Designing a minibinder against a DUF1904 protein

Our target is the DUF1904 domain-containing protein from Fictibacillus arsenicus.

Target sequence: MPFIRFTGFNRETLEIFAPSLIEKIATIANIQKDTIKLELHKTEPLTQSPPSIEILIFPRDQQTFDSLSSLIYEILSKYGYTNVHIFFQLLSPLLYYKNGVSIDESIYFKKFNS

Starting binder sequence: MSIADIDEDVLEDLNQDYLLELFFELVDEAKSASGSERERYRRAFRRFRRVIRRNFAAWRARQAQ

Folding the sequences together gives this model.
Amino acid sequence: MPFIRFTGFNRETLEIFAPSLIEKIATIANIQKDTIKLELHKTEPLTQSPPSIEILIFPRDQQTFDSLSSLIYEILSKYGYTNVHIFFQLLSPLLYYKNGVSIDESIYFKKFNS
Amino acid sequence: MSIADIDEDVLEDLNQDYLLELFFELVDEAKSASGSERERYRRAFRRFRRVIRRNFAAWRARQAQ
Repeated sequence: MPFIRFTGFNRETLEIFAPSLIEKIATIANIQKDTIKLELHKTEPLTQSPPSIEILIFPRDQQTFDSLSSLIYEILSKYGYTNVHIFFQLLSPLLYYKNGVSIDESIYFKKFNS
Repeated sequence: MSIADIDEDVLEDLNQDYLLELFFELVDEAKSASGSERERYRRAFRRFRRVIRRNFAAWRARQAQ
């Protein structure tokens, strides 16, 4: 599920380390790598802004977030990104819809419950 | 082995991201199911829902401490 949004990064550099990053995130979060969405967000900063990484993810233990942030920074520092802000936006699994379906959305349960 | 056959105790050991991925795969698998399998899939959906909701409630309780 996770969406990982990079702001203030060079596309060419991101493409170089993305495969390694995806593999290691999948291992730490115990998810399939095909579910990890890496996005480059192009912005026009109005103030000085460090490179930042916003990670949209379901709730996990704090140790998982600590391990993810440490891994991501370790990889990024090898490519010269040593002033990076990483933060997590926690999503409710009850409010996550795929093609109009969630675990509580009755559209699919009506089809199978009737 | 079908996703519909996964026992609740196995689901309870999985993280929430993986549970939701399996749940959506279960939804897709159910689209091909025969009418005779409808109750089997209903039970599977209820198991997934129960575990996912329980995990989220437990996490919320930990954040309140």

Every structure and outcome here is a model's prediction, and none comes from an experiment.

1. We begin with F23->Q and E25->S in the binder's second helix, and predicted binding is reduced. F23 rests against target S102 and I103, while E25 has no steady partner. The variant cannot be placed confidently. Losing the aromatic ring is a plausible cause, though the changes are not tested separately.

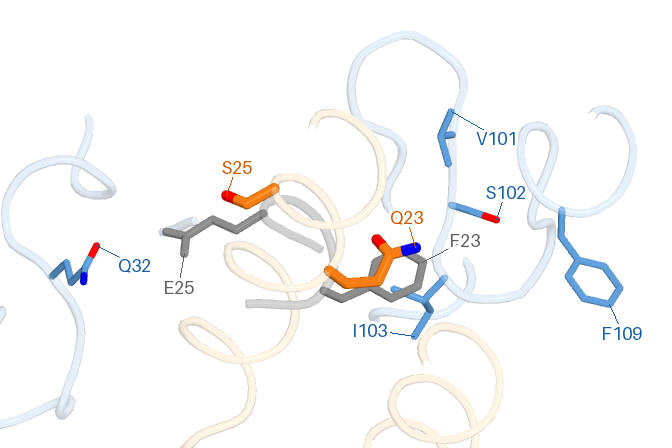
F23->Q and E25->S near target Q32, S102 and I103, with old side chains in gray, new ones in orange and target residues in blue. Throughout, dashed lines are the polar contacts of just the one model drawn; only those that persist from model to model count as bonds in the text.

2. Back on the starting sequence, our working design, V27->W leaves predicted binding about unchanged. This second-helix valine touches target Y108. Where the much larger tryptophan would settle is uncertain, and we keep valine.

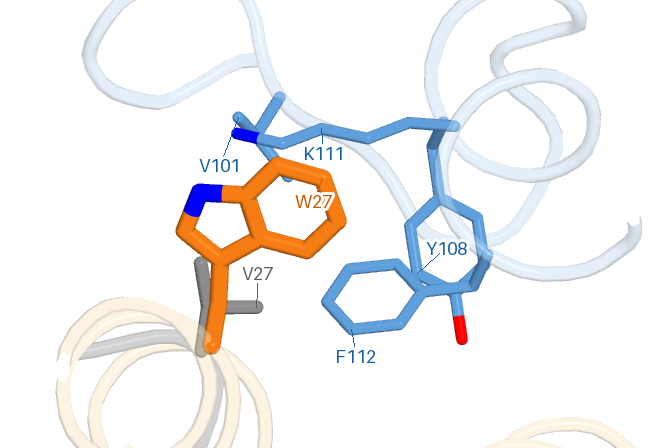
V27->W beside target V101, Y108, K111 and F112.

3. With N15->H and R53->K, predicted affinity is much the same. The binder's loop residue N15 hydrogen-bonds to the backbone of target A29 and N30, and its third-helix R53 forms a salt bridge with target D104. Lysine keeps the charge, but without a reliable pose we cannot tell which contacts survive. Neither change is kept.

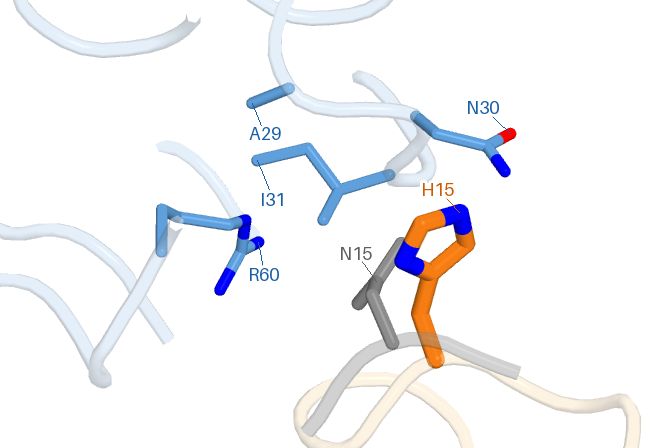
N15->H near target A29, N30, I31 and R60.

4. Near the end of the third helix, R62->Q is predicted to impair binding. The arginine pairs with target D61. Neutral glutamine cannot form that salt bridge, which may explain the loss, although the variant's placement is uncertain.

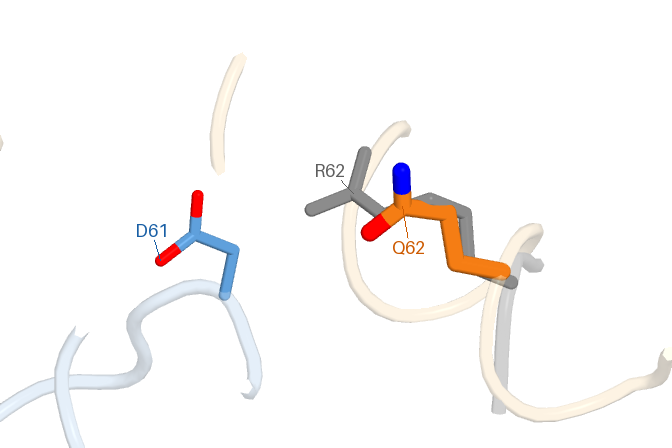
R62->Q beside target D61.

5. Next comes F24->L in the second helix, and predicted affinity is lower. The phenylalanine lies against target Y96 and K98. We have no dependable pose for leucine, but it may be a poor substitute for a broad, flat ring.

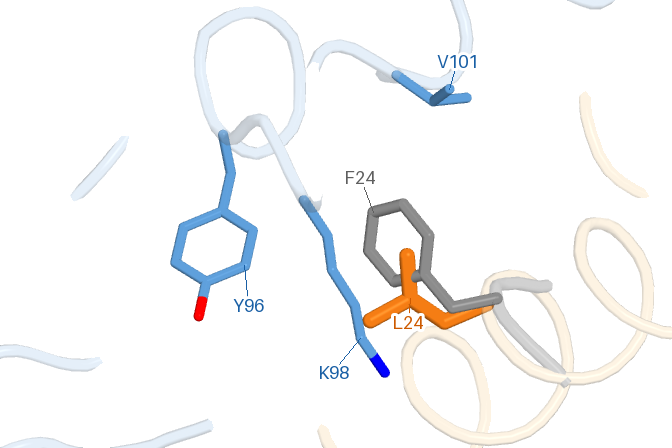
F24->L, overlaid on the earlier design's pose, with target Y96, K98 and V101.

6. Together, L20->N and R49->K are predicted to diminish binding. Second-helix L20 meets target F58 and P93, and third-helix R49 pairs with target D104. Polar asparagine may suit that hydrophobic patch poorly, or lysine may pair less well. With the new contacts unresolved, we cannot choose between these explanations.

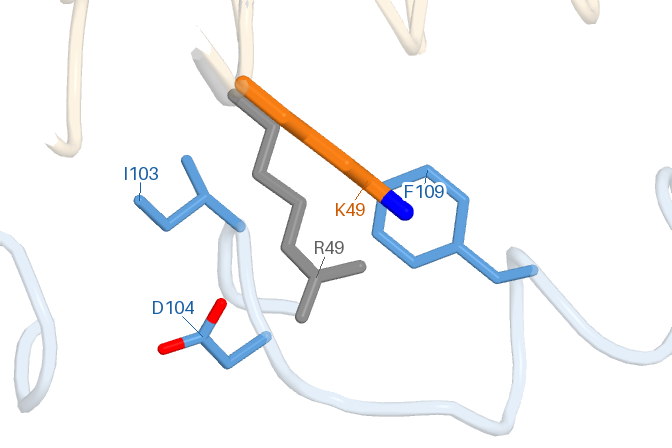
R49->K, overlaid on the earlier design's pose, with target I103, D104 and F109.

7. With A30->E and F56->V, predicted binding is reduced. Second-helix A30 touches target F112, while third-helix F56 covers target P59, S92, P93 and L94. A charge beside a hydrophobic ring could be costly, as could shrinking the side chain at 56, but the variant gives no trustworthy pose to check.

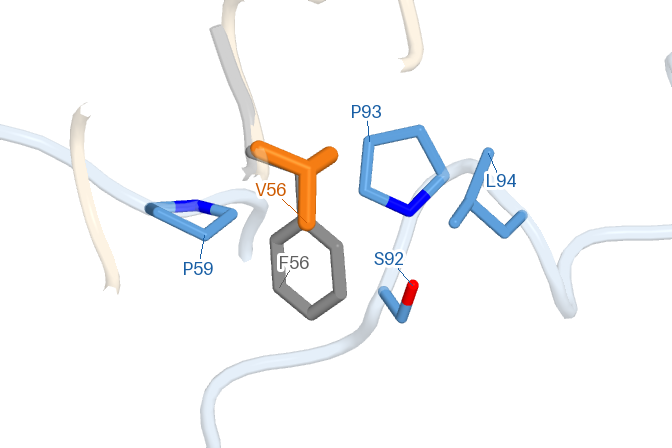
F56->V among target P59, S92, P93 and L94.

8. K31->L and R42->M, in the second and third helices, leave predicted affinity roughly level. Position 31 moves from target Y108 to K111. Methionine lies against target F109 and F112 but lacks arginine's hydrogen bond to the F112 backbone. Elsewhere, binder R38 reaches target F112, while binder F45 leaves target F109 and binder R49 loses its salt bridge. Gains and losses may cancel, and neither change is kept.

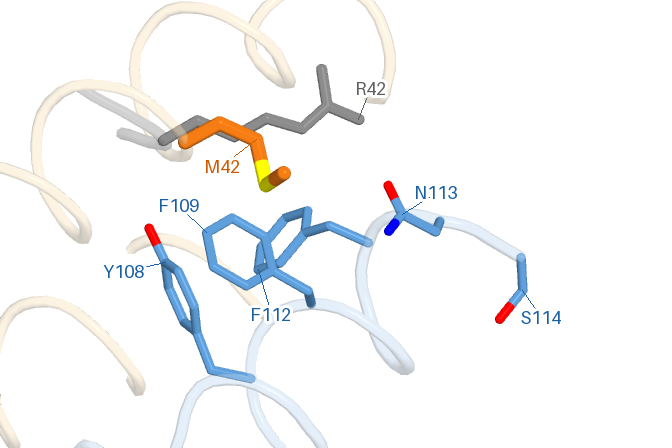
R42->M near target Y108, F109, F112 and N113.

9. On its own, K31->F is predicted to impair binding. The lysine rests on target Y108, and the variant's pose is uncertain. Since leucine appears tolerated in design 8, the ring's bulk or shape may matter more than the lost charge. Our working design is still the starting one.

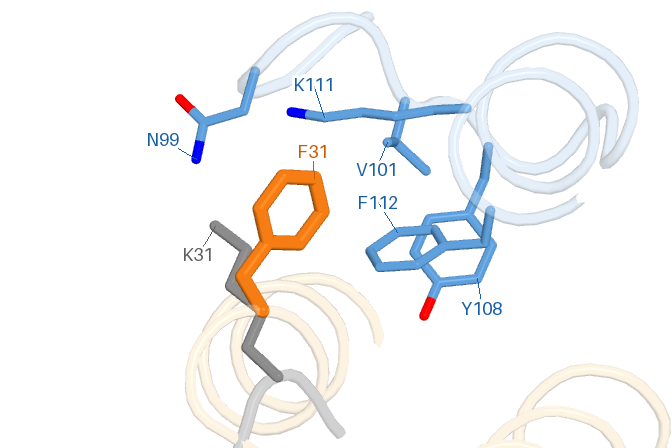
K31->F near target V101, Y108, K111 and F112.

10. Now take E21->Q and R49->L: predicted binding is greatly improved. Second-helix E21 hydrogen-bonds to target T35, whereas glutamine bonds to target Q32 and nestles against M1, Q32 and T35. Leucine trades the salt bridge with target D104 for contact with I103 and E105. Binder D17 also gains a hydrogen bond to the backbone of target F58. This design alone cannot apportion the credit, and both changes enter the working design.

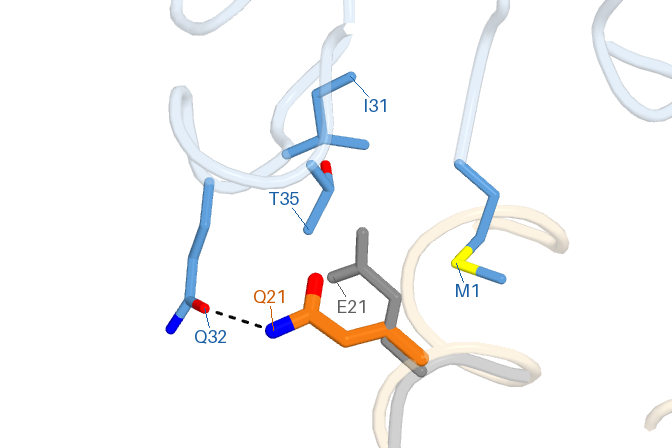
E21->Q with target M1, I31, Q32 and T35.

11. L49->R puts the original residue back, and predicted affinity is much higher. The salt bridge with target D104 returns, and binder F45 regains target F109. This becomes our working design. It differs from the start only by E21->Q, so that change accounts for the net gain, perhaps because a neutral amide fits beside target M1 and Q32 better than a charge that is costly to bury.

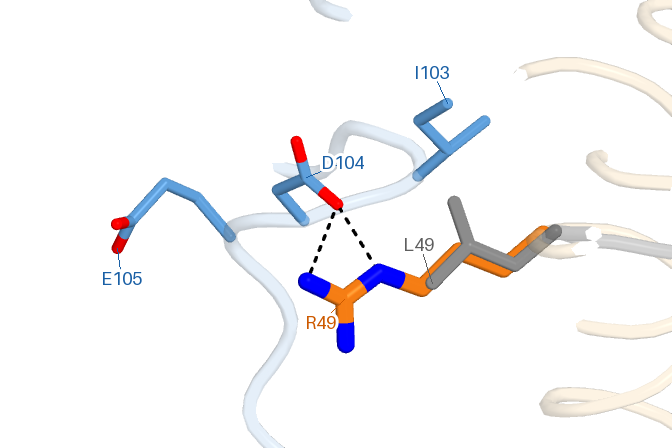
L49->R beside target I103, D104 and E105.

12. One helical turn along, R53->F is predicted to diminish binding sharply. The arginine lies against target L94 and pairs with D104. The variant cannot be positioned reliably, but losing the charge pair is a reasonable explanation. We keep arginine.

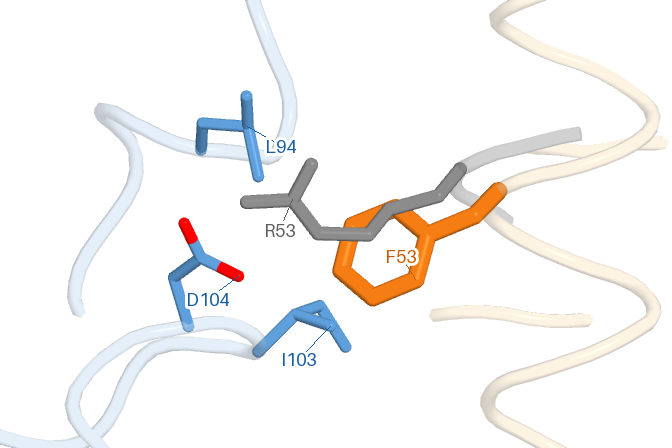
R53->F near target L94, I103 and D104.

13. L20->M is predicted to boost binding. In the working design, leucine touches only target F58, whereas methionine also reaches P93, Y96 and I103. Its longer, flexible chain seems to fill this hydrophobic patch more fully. Binder R46 also picks up target F109, and we carry M20 forward.

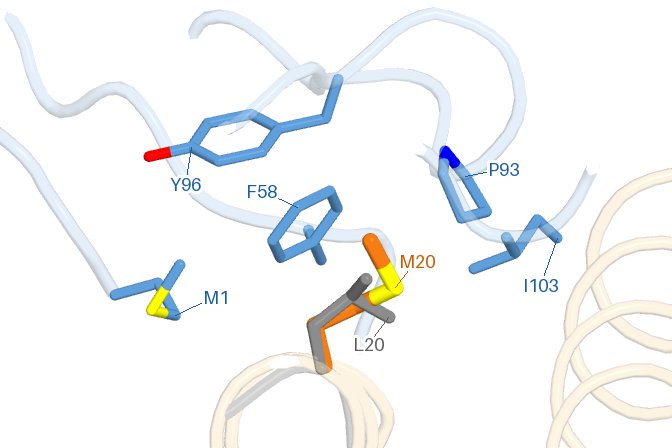
L20->M among target F58, P93, Y96 and I103.

14. With D17->W, early in the second helix, predicted affinity is far lower. Aspartate forms a salt bridge with target R60 and a hydrogen bond to the F58 backbone. Tryptophan touches target P2, A29, I31, I57 and R60 but makes neither polar bond, and binder Q16, M20 and F24 lose some packing. Bulk apparently cannot replace those specific interactions, so aspartate stays.

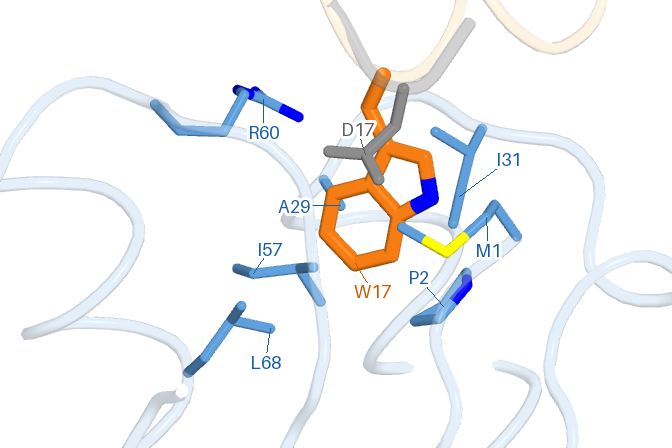
D17->W with target P2, A29, I31, I57 and R60.

15. Combine R53->F with F56->K, and predicted binding is greatly reduced. F53 meets target P93, L94 and I103 but cannot pair with D104. K56 makes no lasting contact, leaving the patch around target P59 and P93, and binder W59 loses its hold on target R60 and L90. R53->F alone already does badly in design 12, so the lysine's share is unclear. Both changes are dropped.

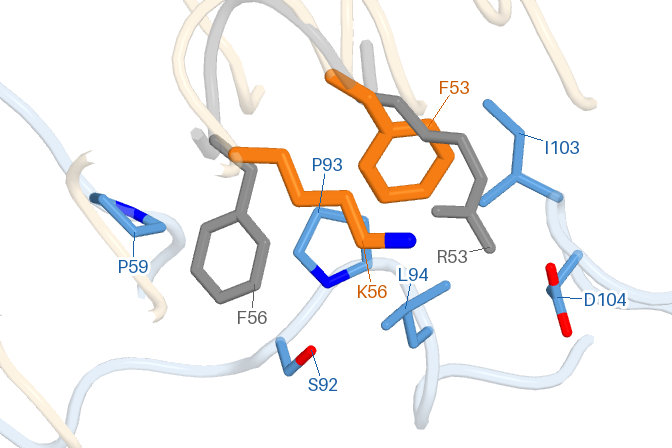
R53->F and F56->K near target P59, P93, L94, I103 and D104.

16. At the same positions, R53->K and F56->Y leave predicted binding essentially unchanged. Lysine keeps the contact with target L94 and the salt bridge with D104, and tyrosine covers the same patch as phenylalanine. Binder R49 gains a hydrogen bond to the target backbone, while W59 loses its own. Preserving the charge and the ring seems sufficient, and the working design stays as it is.

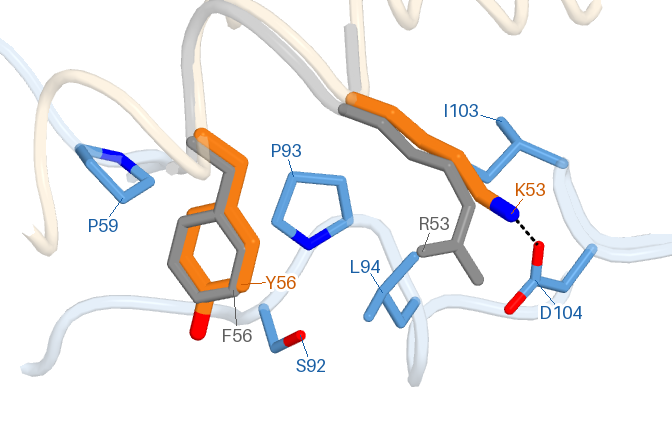
R53->K and F56->Y near target P59, S92, P93, L94 and D104.

The best overall is design 13, carrying E21->Q and L20->M, with a confidently modelled interface and much higher predicted affinity than the start.

Final binder sequence: MSIADIDEDVLEDLNQDYLMQLFFELVDEAKSASGSERERYRRAFRRFRRVIRRNFAAWRARQAQ

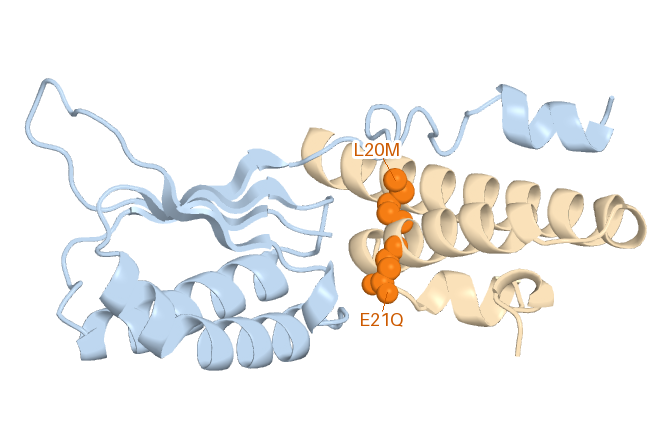
The final complex, with the target in pale blue, the binder in pale orange and the side chains from L20->M and E21->Q as orange spheres.

So what does this target want? On the binder's second helix, the predictions favor a neutral amide at 21, beside target M1, Q32 and T35, and a flexible hydrophobic chain at 20, reaching target F58, P93, Y96 and I103. They favor aspartate at 17, for target R60 and the F58 backbone, and an aromatic ring at 24, against target Y96 and K98.

On the third helix, they favor positive charges facing the target's aspartates: arginine at 49 and arginine or perhaps lysine at 53 near target D104, and arginine at 62 near target D61. The salt bridges from 49 and 62 do not appear in the final model, so those explanations are less secure. Aromatic rings at binder 23 and 56 also look useful, though that evidence comes only from paired changes.

The predictions argue against swapping the charges at binder 17, 49 or 53 for hydrophobic bulk, shrinking the interface rings, or putting phenylalanine at 31. They favor fuller packing that leaves the charge pairs and backbone hydrogen bonds in place.